The target was a DUF2927 domain-containing protein from Neptunomonas.

Target sequence: MRYTTVFLLCLVWQIAIAEEHWQKPEYIVQSFLEVALGSEFGGAKEIVHKWVKPVRILVTHQVGDEALHETLLDAHIAHLILITGHDIKRVQRAEQANVRLFFTRESLLIPLIKQHSGEASAAHERGAICLAGFRTNVADEIASASIYIPVDRARQKAKLLACIVEELTQVMGLPRDSDRVYPSVFNDKTPDDLLTGLDDILLRVLYDPRMRAGLNRKQVLNVTPDIVKDLDRQGLIKNAAFRVRKQGALYRYYQ

Starting nanobody binder, numbered sequentially rather than by an antibody scheme: EVQLVESGGGLVKPGGSLRLSCAASGFTLSSYSMAWFRQAPGKEREFVSKINRIGLKEYADSVKGRFTISRDNAKNSLYLQMNSLRAEDTAVYYCARLSNRGEDGGDIWGQGTLVTVSS

Predicted complex (target, then binder):
């Protein structure tokens, strides 16, 4: 009697977890260029701007819900500190502050912008829900910033959290929007309200010591790939989406 | 052809319930933040509820605990379950795709569906 042994071939389907498109180093490098410097065809020379000195924020309340607004702002400040390692604090007196943040209303917005940022800045208000800008010193370091949040307008358009998150993050030195940067708070076509994993990485690139204020596009391209490689080696890119949800207290304010 | 089409509106008594639907075509609904707005006669359009790309939800204070936003990615559809309806919930309800480039916070809007809460 011959016994025929049938070998069962077990086909094991190995599910490879695909890397998200935004986790690829080249995509991160291009995304950083877009939000830090803007389009290559944008005209004027683009220069990296970032804070070197500690950030000191004076909050001015012209509307109610002050405690809620401070809680939301403080949550985002804490998240930015965790990502960047930069010293960011609120202050109570104007002479201590280099950032002015206004929780205001739509009816007061234009006069407020004229008073604190000038007539030309008020003319650019058109179409924006909220506004921010920064000024630099001769070393291209960010020296001061102003942030305007018309709470009534922002709530009406479901953008209160987005205004706090995007505007404060932009004045850290990522001032541009781009529809090519996804998923991100800087994407106008498909905007996120809260920092994404990609935004976390872009902030880490900006606040790496090799990314100095004053770098031009060529110099940025020379240093960014090595910064991104180091972040990848540390596991920071792989886990970025999970990390922002855990570290970002504002994620807990959604129901 | 990018479209949002609302349905499910109607007449309901106070305390009743309705479920609104919004069918999306021409884009992937789950790639965007999606929202419901409403406009009562003589009033400005107001925010009702929002669901973001990763499924986090936000509600206007006036509807918290009574309304539930949801989506079905397989059907590419957005929903609003409205419970414990009140006369002040009477409005035309709009589905919107949220974008910073759109009017009033949305770049694509449905035609609206009327909800009337009346004795």
């Amino acid at each position: 009697m011959r016994y025929t042994t049938v070998f069962l071939l077990c086909l094991v389907w190995q599910i490879a977890i695909a890397e998200e498109h935004w986790q690829k180093p080249e995509y991160i490098v291009q995304s950083f260029l877009e939000v830090a410097l803007g389009s290559e065809f944008g005209g004027a020379k683009e220069i990296v701007h970032k804070w070197v000195k500690p950030v000191r924020i004076l909050v001015t309340h012209q509307v109610g819900d002050e405690a809620l607004h401070e809680t939301l702002l403080d949550a985002h400040i804490a998240h930015l500190i965790l990502i960047t390692g930069h010293d960011i604090k609120r202050v109570q007196r104007a002479e201590q502050a280099n950032v002015r943040l206004f929780f205001t209303r739509e009816s007061l917005l234009i006069p407020l912008i004229k008073q604190h940022s000038g007539e030309a800045s008020a003319a650019h208000e058109r179409g924006a829900i909220c506004l921010a800008g920064f000024r630099t010193n001769v070393a291209d370091e960010i020296a001061s910033a102003s942030i305007y949040i018309p709470v009534d307008r922002a709530r009406q358009k479901a953008k209160l959290l987005a205004c706090i998150v995007e505007e404060l993050t932009q004045v850290m030195g990522l001032p541009r929007d781009s529809d090519r940067v996804y998923p991100s708070v800087f994407n106008d076509k498909t905007p996120d309200d809260l920092l994404t994993g990609l935004d976390d990485i872009l902030l880490r690139v900006l606040y790496d010591p090799r990314m100095r204020a004053g770098l031009n596009r060529k110099q940025v391209l020379n240093v960014t790939p090595d910064i991104v490689k180091d972040l990848d080696r540390q596991g920071l890119i792989k886990n970025a989406a999970f990390r922002v949800r855990k570290q970002g207290a504002l994620y807990r304010y959604y129901q | 052809e990018v479209q949002l089409v609302e349905s499910g509106g109607g007449l309901v008594k106070p305390g009743g319930s309705l479920r609104l639907s919004c069918a999306a075509s021409g884009f992937t609904l789950s790639s965007y933040s999606m929202a419901w707005f409403r406009q009562a006669p003589g009033k400005e359009r107001e925010f009702v509820s929002k669901i973001n790309r990763i499924g986090l939800k936000e509600y206007a204070d006036s509807v918290k605990g009574r309304f539930t936003i949801s989506r079905d990615n397989a059907k590419n559809s957005l929903y609003l379950q409205m419970n414990s309806l009140r006369a002040e919930d009477t409005a035309v309800y709009y589905c919107a795709r949220l974008s910073n480039r759109g009017e009033d916070g949305g770049d694509i809007w449905g035609q609206g569906t009327l909800v009337t809460v009346s004795s």

All structures and effects on binding were computed with a model, not measured.

## Trial 1: position 54

The first edit put glutamate in place of Ile54, a residue of the binder's CDR2 loop that rested against the target's Arg245. By the model, the variant was far less likely to bind than the starting design, which remained the template, the best design so far and the basis for the next edit. No reliable binding arrangement emerged. Although glutamate can pair with arginine, this spot probably favored nonpolar contact with the arginine's hydrocarbon stem.

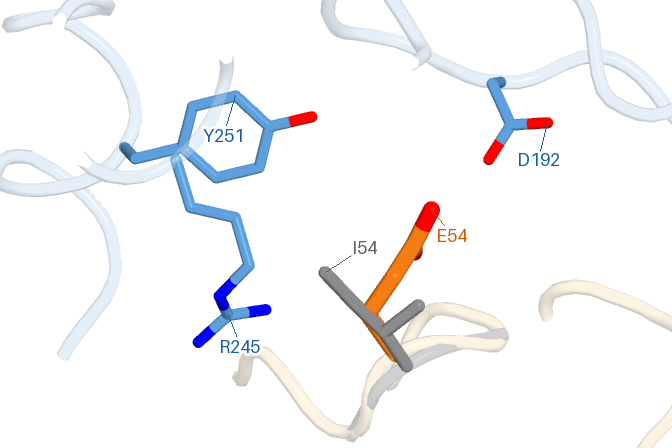
Glutamate (orange) in place of Ile54 (gray), overlaid on the earlier design's pose, with target residues Asp192, Arg245 and Tyr251 in blue. The close-ups each come from a single predicted structure, whose polar contacts are dashed; the text counts only contacts that most of the models share.

## Trial 2: positions 56, 57 and 104

The binder received isoleucine in place of Leu56, threonine in place of Lys57 and asparagine in place of Asp104. The leucine had touched the target's Tyr251 and Tyr254, the lysine had shared a backbone hydrogen bond with its Gln255, and the aspartate had formed a salt bridge with its Lys157. The model judged binding far less likely and could not place the binder with confidence. Altered packing or the missing charge may have contributed, but the three edits could not be separated.

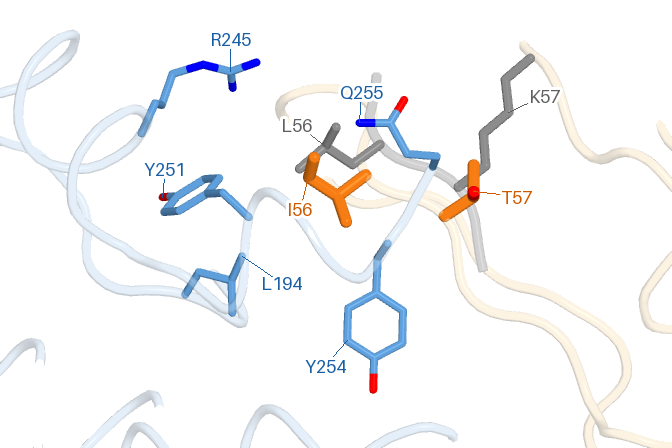
Isoleucine in place of Leu56 and threonine in place of Lys57, near target residues Tyr251, Tyr254 and Gln255.

## Trial 3: position 103

Proline went in place of Glu103, a CDR3 residue with no lasting contact with the target. This variant was more likely to bind, by the model, and became the template. The proline made no consistent contact either, so contacts did not explain the gain. Its ring restricts the backbone and may have steadied the loop.

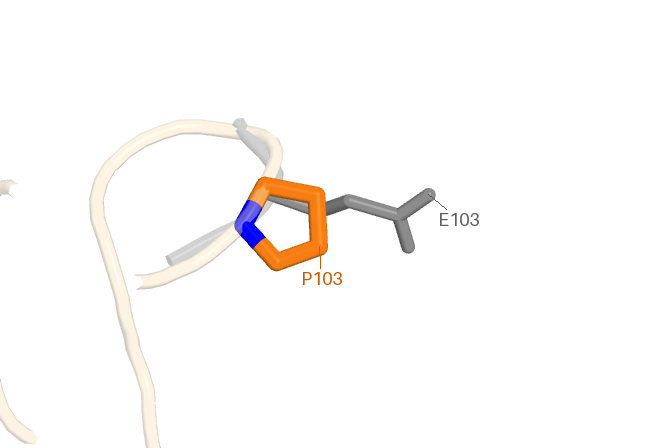
Proline in place of Glu103, with no target residue near enough to draw.

## Trial 4: position 59

Phenylalanine in place of Tyr59 removed a hydroxyl from a CDR2 residue that had no stable target partner in this template. The predicted likelihood of binding was about the same, and the edit was not kept. The new ring lay against the target's Gln255, but neither that contact nor the hydroxyl seemed to count for much.

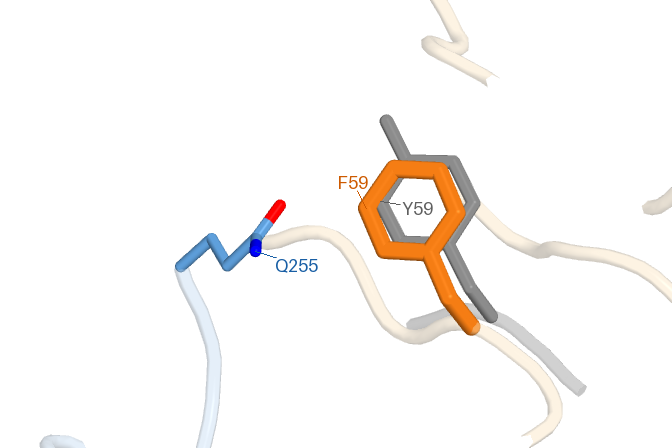
Phenylalanine in place of Tyr59, beside the target's Gln255.

## Trial 5: position 58

Leucine was put in place of Glu58, whose negative charge in CDR2 sat close to that of the target's Asp193. The model rated the variant more likely to bind, making it the new template. The leucine settled against the target's Tyr253 and Tyr254. Elsewhere, the binder's Lys50 and Leu56 gained contacts with the target's Tyr254 and Arg245, respectively, and its Pro103 made a backbone hydrogen bond to the target's Lys157. The edit probably both relieved charge repulsion and gave the aromatic rings a nonpolar partner.

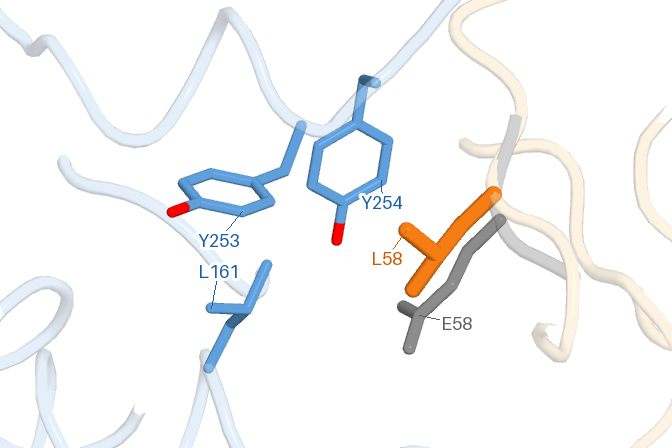
Leucine in place of Glu58, with target residues Leu161, Tyr253 and Tyr254.

## Trial 6: positions 31, 57 and 59

This trial combined threonine in place of Ser31, serine in place of Lys57 and phenylalanine in place of Tyr59. In CDR1, Ser31 had only grazed the target's Tyr182 and Thr190. The other two met the target's Gln255, the lysine through its backbone and the tyrosine, in this template, by packing. Binding became more likely, by the model, and all three edits entered the template.

Both contacts with Gln255 persisted, and the threonine's backbone hydrogen-bonded to the target's Tyr182, while the binder's Lys50 lost touch with the target's Tyr254. The new bond may have helped, though no single edit could be credited.

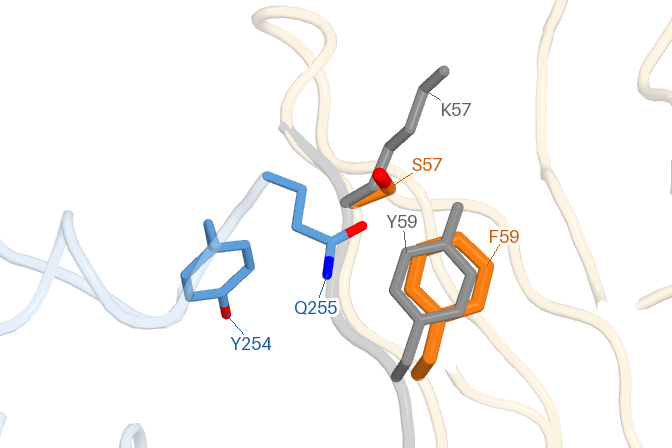
Serine in place of Lys57 and phenylalanine in place of Tyr59, with target residues Tyr254 and Gln255.

## Trial 7: position 54

Glutamine was tried in place of the binder's Ile54, which still leaned on the target's Arg245. The model found this variant less likely to bind, so isoleucine stayed. Glutamine merely brushed the target's Arg245 and Tyr251, and the bond from the binder's Thr31 to the target's Tyr182 disappeared. With a neutral polar residue falling short as well as a charged one, the position appeared to need hydrophobic packing.

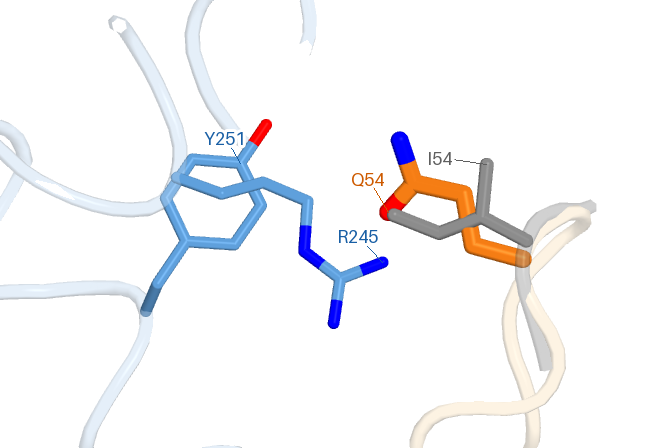
Glutamine in place of Ile54, near target residues Arg245 and Tyr251.

## Trial 8: position 31

Arginine went in place of the binder's Thr31, whose backbone bonded to the target's Tyr182. By the model, the variant was about as likely to bind as the template, which was retained. Arginine preserved the bond and added packing against the same tyrosine. A bond made through the backbone can survive a change of side chain, which may explain the tolerance.

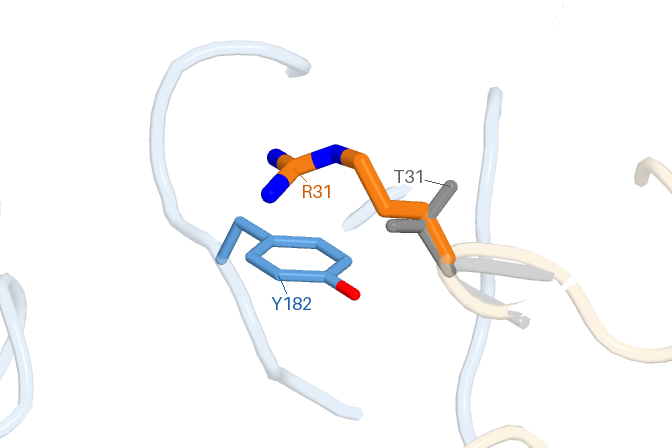
Arginine in place of Thr31, beside the target's Tyr182.

## Trial 9: position 29

The edit was phenylalanine in place of Leu29, a CDR1 residue without sustained target contact. It made binding more likely in the model and was carried into the template. Phenylalanine did not engage the target either. However, the binder's Thr31 traded its hydrogen bond to the target's Tyr182 for packing, and its Ser57 gained a hydrogen bond to the backbone of the target's Gln255. The benefit was presumably indirect, perhaps from the larger ring adjusting how CDR1 sat on the nanobody's core.

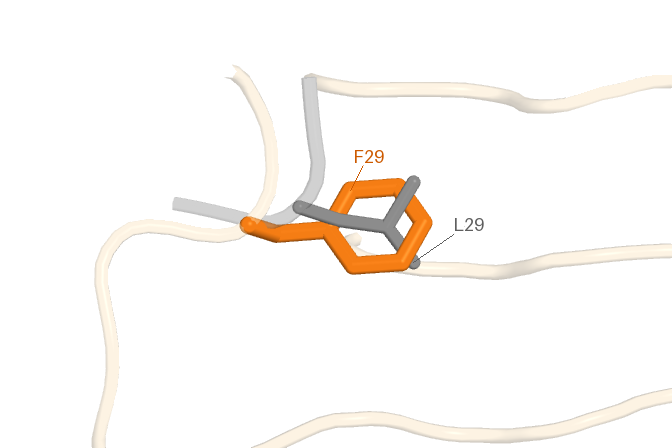
Phenylalanine in place of Leu29, with no target residue close enough to show.

## Trial 10: positions 56, 57 and 101

The binder took isoleucine in place of Leu56, tryptophan in place of Ser57 and aspartate in place of Arg101. On the target, the leucine had contacted Arg245, Tyr251 and Tyr254, the serine had bonded to Gln255, and the arginine had formed a salt bridge with Asp179. The predicted chance of binding fell sharply, and the template stood. No dependable complex was obtained. Turning a salt bridge into a pair of like charges was one plausible cause, but the reshaped CDR2 side chains could also have been responsible.

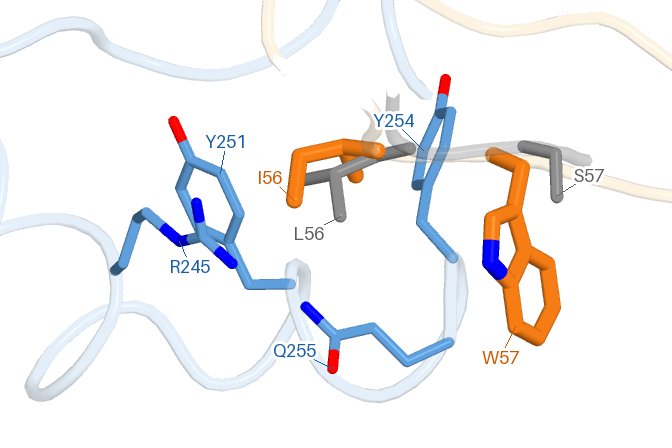
Isoleucine in place of Leu56 and tryptophan in place of Ser57, with target residues Arg245, Tyr251, Tyr254 and Gln255.

## Trial 11: position 100

Lysine was put in place of Asn100 in CDR3. The asparagine had hydrogen-bonded to the target's Lys159 and Asp188, paired backbones with that aspartate, and nestled against it and the target's Pro191. The variant was far less likely to bind, by the model, and was set aside.

Lysine kept the backbone bond and the packing, formed salt bridges with the target's Glu166 and Asp177, and bonded to the backbone of its Val185. The asparagine's other hydrogen bonds were gone, as was the extra bond from the binder's Ser57 to the target's Gln255. The new charge pairs apparently could not replace the fit of a compact amide, possibly because burying a charge is costly.

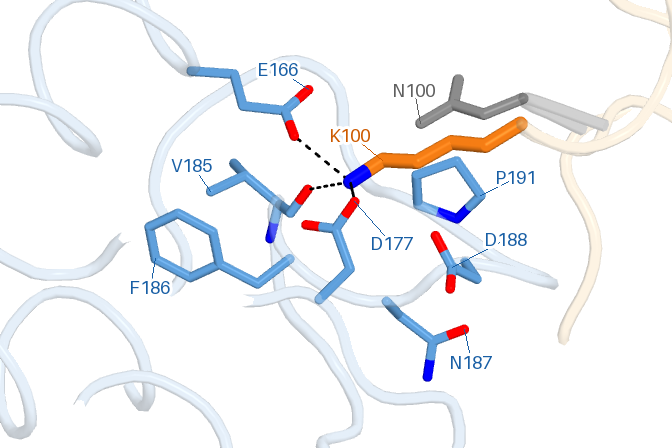
Lysine in place of Asn100, among target residues Glu166, Asp177, Val185, Asp188 and Pro191.

## Trial 12: position 105

Phenylalanine went in place of Gly105, a CDR3 residue in faint contact with the target's Lys157. The model made binding much less likely, and glycine was retained. The ring found no steady partner, while the binder's Asn100 and Ser57 lost hydrogen bonds to the target's Asp188 and Gln255, respectively. Glycine's small size or backbone freedom probably helped CDR3 hold its shape.

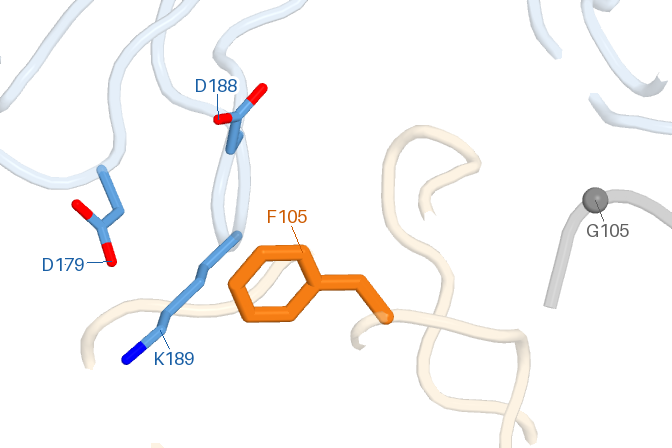
Phenylalanine in place of Gly105, with the old binder overlaid on the new pose near target residues Asp179, Asp188 and Lys189.

## Trial 13: position 56

Tyrosine was tried in place of the binder's Leu56, which lay against the target's Arg245, Tyr251 and Tyr254. By the model, it left the variant less likely to bind, and the template was unchanged. Tyrosine reached the same residues, but the binder's Ile54 came away from the target's Arg245, and its Ser57 lost the extra bond to Gln255. The bulkier ring seemed to fit at its neighbors' expense.

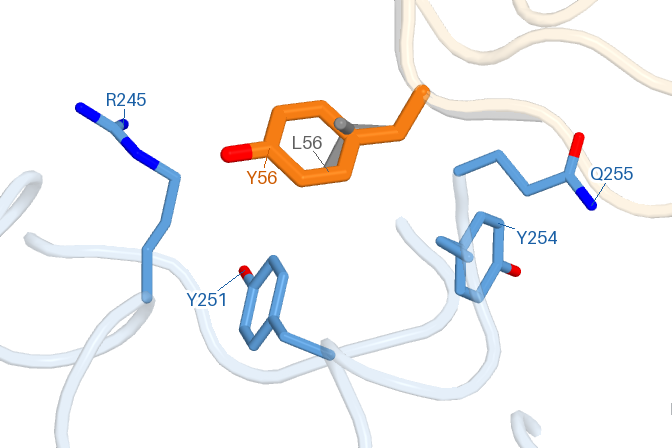
Tyrosine in place of Leu56, with target residues Arg245, Tyr251, Tyr254 and Gln255.

## Trial 14: positions 57, 58 and 99

The binder's edits were arginine in place of Ser57, valine in place of Leu58 and glutamate in place of Ser99. In that order, the old residues had bonded to the target's Gln255, touched its Tyr254, and bonded to the backbone of its Asp188 and Lys189. Binding was predicted to be far less likely, and none was kept. The model settled on no convincing arrangement. Glutamate may have been repelled by the target's Asp188, although its effect was not isolated.

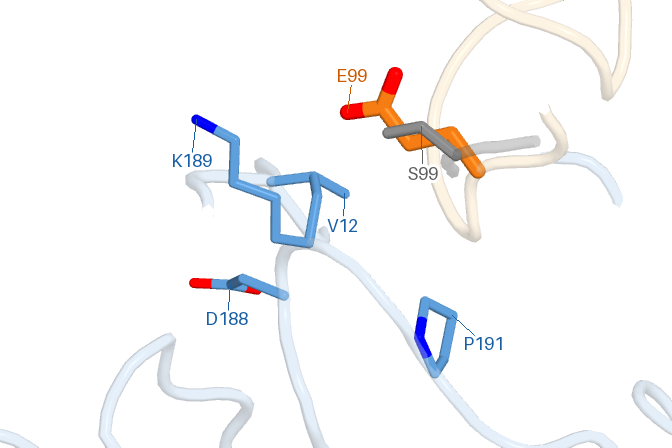
Glutamate in place of Ser99, near target residues Asp188, Lys189 and Pro191.

## Trial 15: position 100

Serine in place of Asn100 shortened the binder side chain that engaged the target's Lys159, Asp188 and Pro191. The model considered this variant far less likely to bind, so asparagine remained. Serine touched the target's Pro191 and bonded to the backbone of its Asp188, but no longer reached its Lys159. The binder's Tyr32, Ser57 and Ser99 also lost contacts. Taken with the lysine result, this suggested that both the length and the amide group of asparagine mattered.

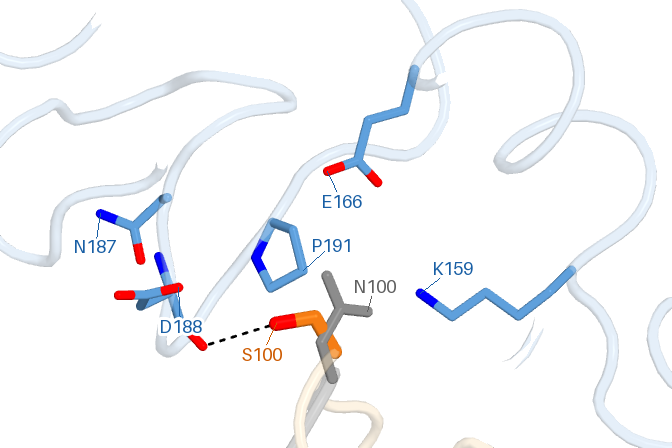
Serine in place of Asn100, with target residues Lys159, Asp188 and Pro191.

## Trial 16: position 31

Methionine went in place of the binder's Thr31, which now rested on the target's Tyr182. The modelled likelihood of binding hardly moved, and threonine stayed in the template. Methionine made the same contact, though the binder's Ser57 lost its extra bond to the target's Gln255. As with arginine, there seemed to be room for a longer side chain but no reward for it.

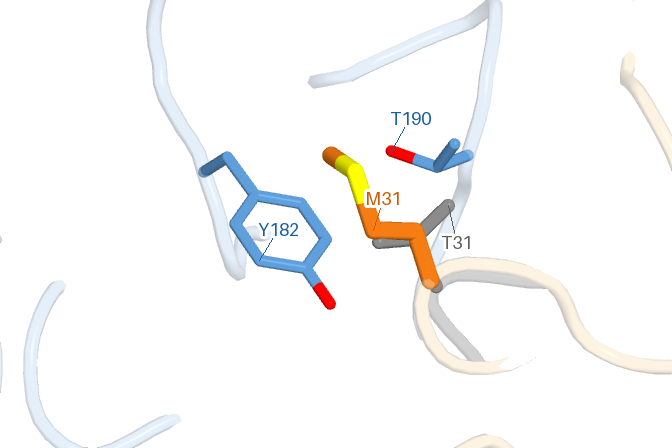
Methionine in place of Thr31, near target residues Tyr182 and Thr190.

## Trial 17: positions 57, 99 and 104

The binder received glutamine in place of Ser57, valine in place of Ser99 and asparagine in place of Asp104. The first serine had bonded to the target's Gln255 and the second to its Asp188 and Lys189, while the aspartate by now only skimmed its Lys157. By the model, the combination was far less likely to bind, and it was not adopted.

Glutamine kept just the backbone pairing, and valine and asparagine made only glancing contacts. The binder's Arg101 gained a salt bridge with the target's Asp177, but its Asn100 lost hydrogen bonds to the target's Lys159 and Asp188, and its Ile54 parted from the target's Arg245. Removing the hydroxyl at position 99 may have loosened the CDR3 network, though the other edits could have shared the blame.

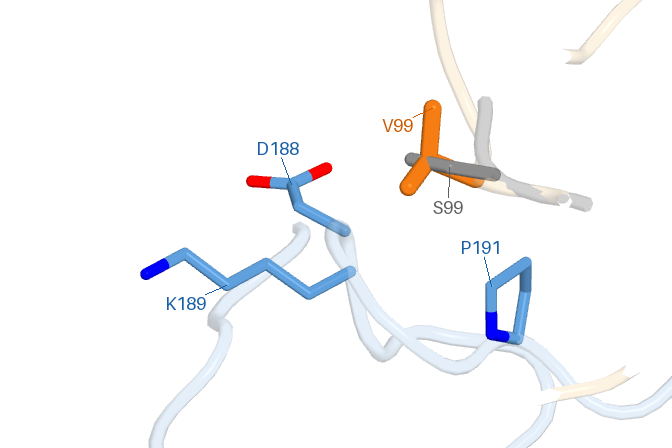
Valine in place of Ser99, with target residues Asp188, Lys189 and Pro191.

## The resulting design

The best design was the template from trial 9, far more likely to bind than the start, by the model. It carried Phe29, Thr31, Ser57, Leu58, Phe59 and Pro103, and its interface was predicted with confidence.

Final sequence: EVQLVESGGGLVKPGGSLRLSCAASGFTFSTYSMAWFRQAPGKEREFVSKINRIGLSLFADSVKGRFTISRDNAKNSLYLQMNSLRAEDTAVYYCARLSNRGPDGGDIWGQGTLVTVSS

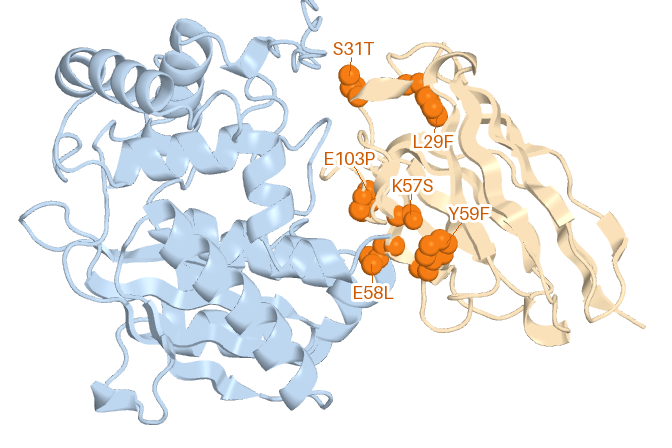
The whole final complex, with the target pale blue, the binder pale orange and the side chains that differ from the start as orange spheres.

The predictions favored a binder with a nonpolar patch in CDR2 and precise polar contacts in CDR3. In CDR2, the aliphatic Ile54, Leu56 and Leu58 covered the target's Arg245, Tyr251 and Tyr254, while position 57 paired backbones with the target's Gln255. In CDR3, the small polar Ser99 and Asn100 held the target's loop around Asp188. The binder's Lys50, Arg53 and Arg101 supplied positive charges for the target's Asp193, Asp192 and Asp179, respectively, though none was tested alone. Phe29, Pro103 and Gly105 were also favored, probably for shaping the binder's loops, whereas position 31 accepted varied side chains and position 59 either ring tried.

The predictions disfavored polar residues at binder position 54, a bulky tyrosine at 56, a negative charge at 58 beside the target's Asp193, either lysine or serine at 100, and a large ring at 105.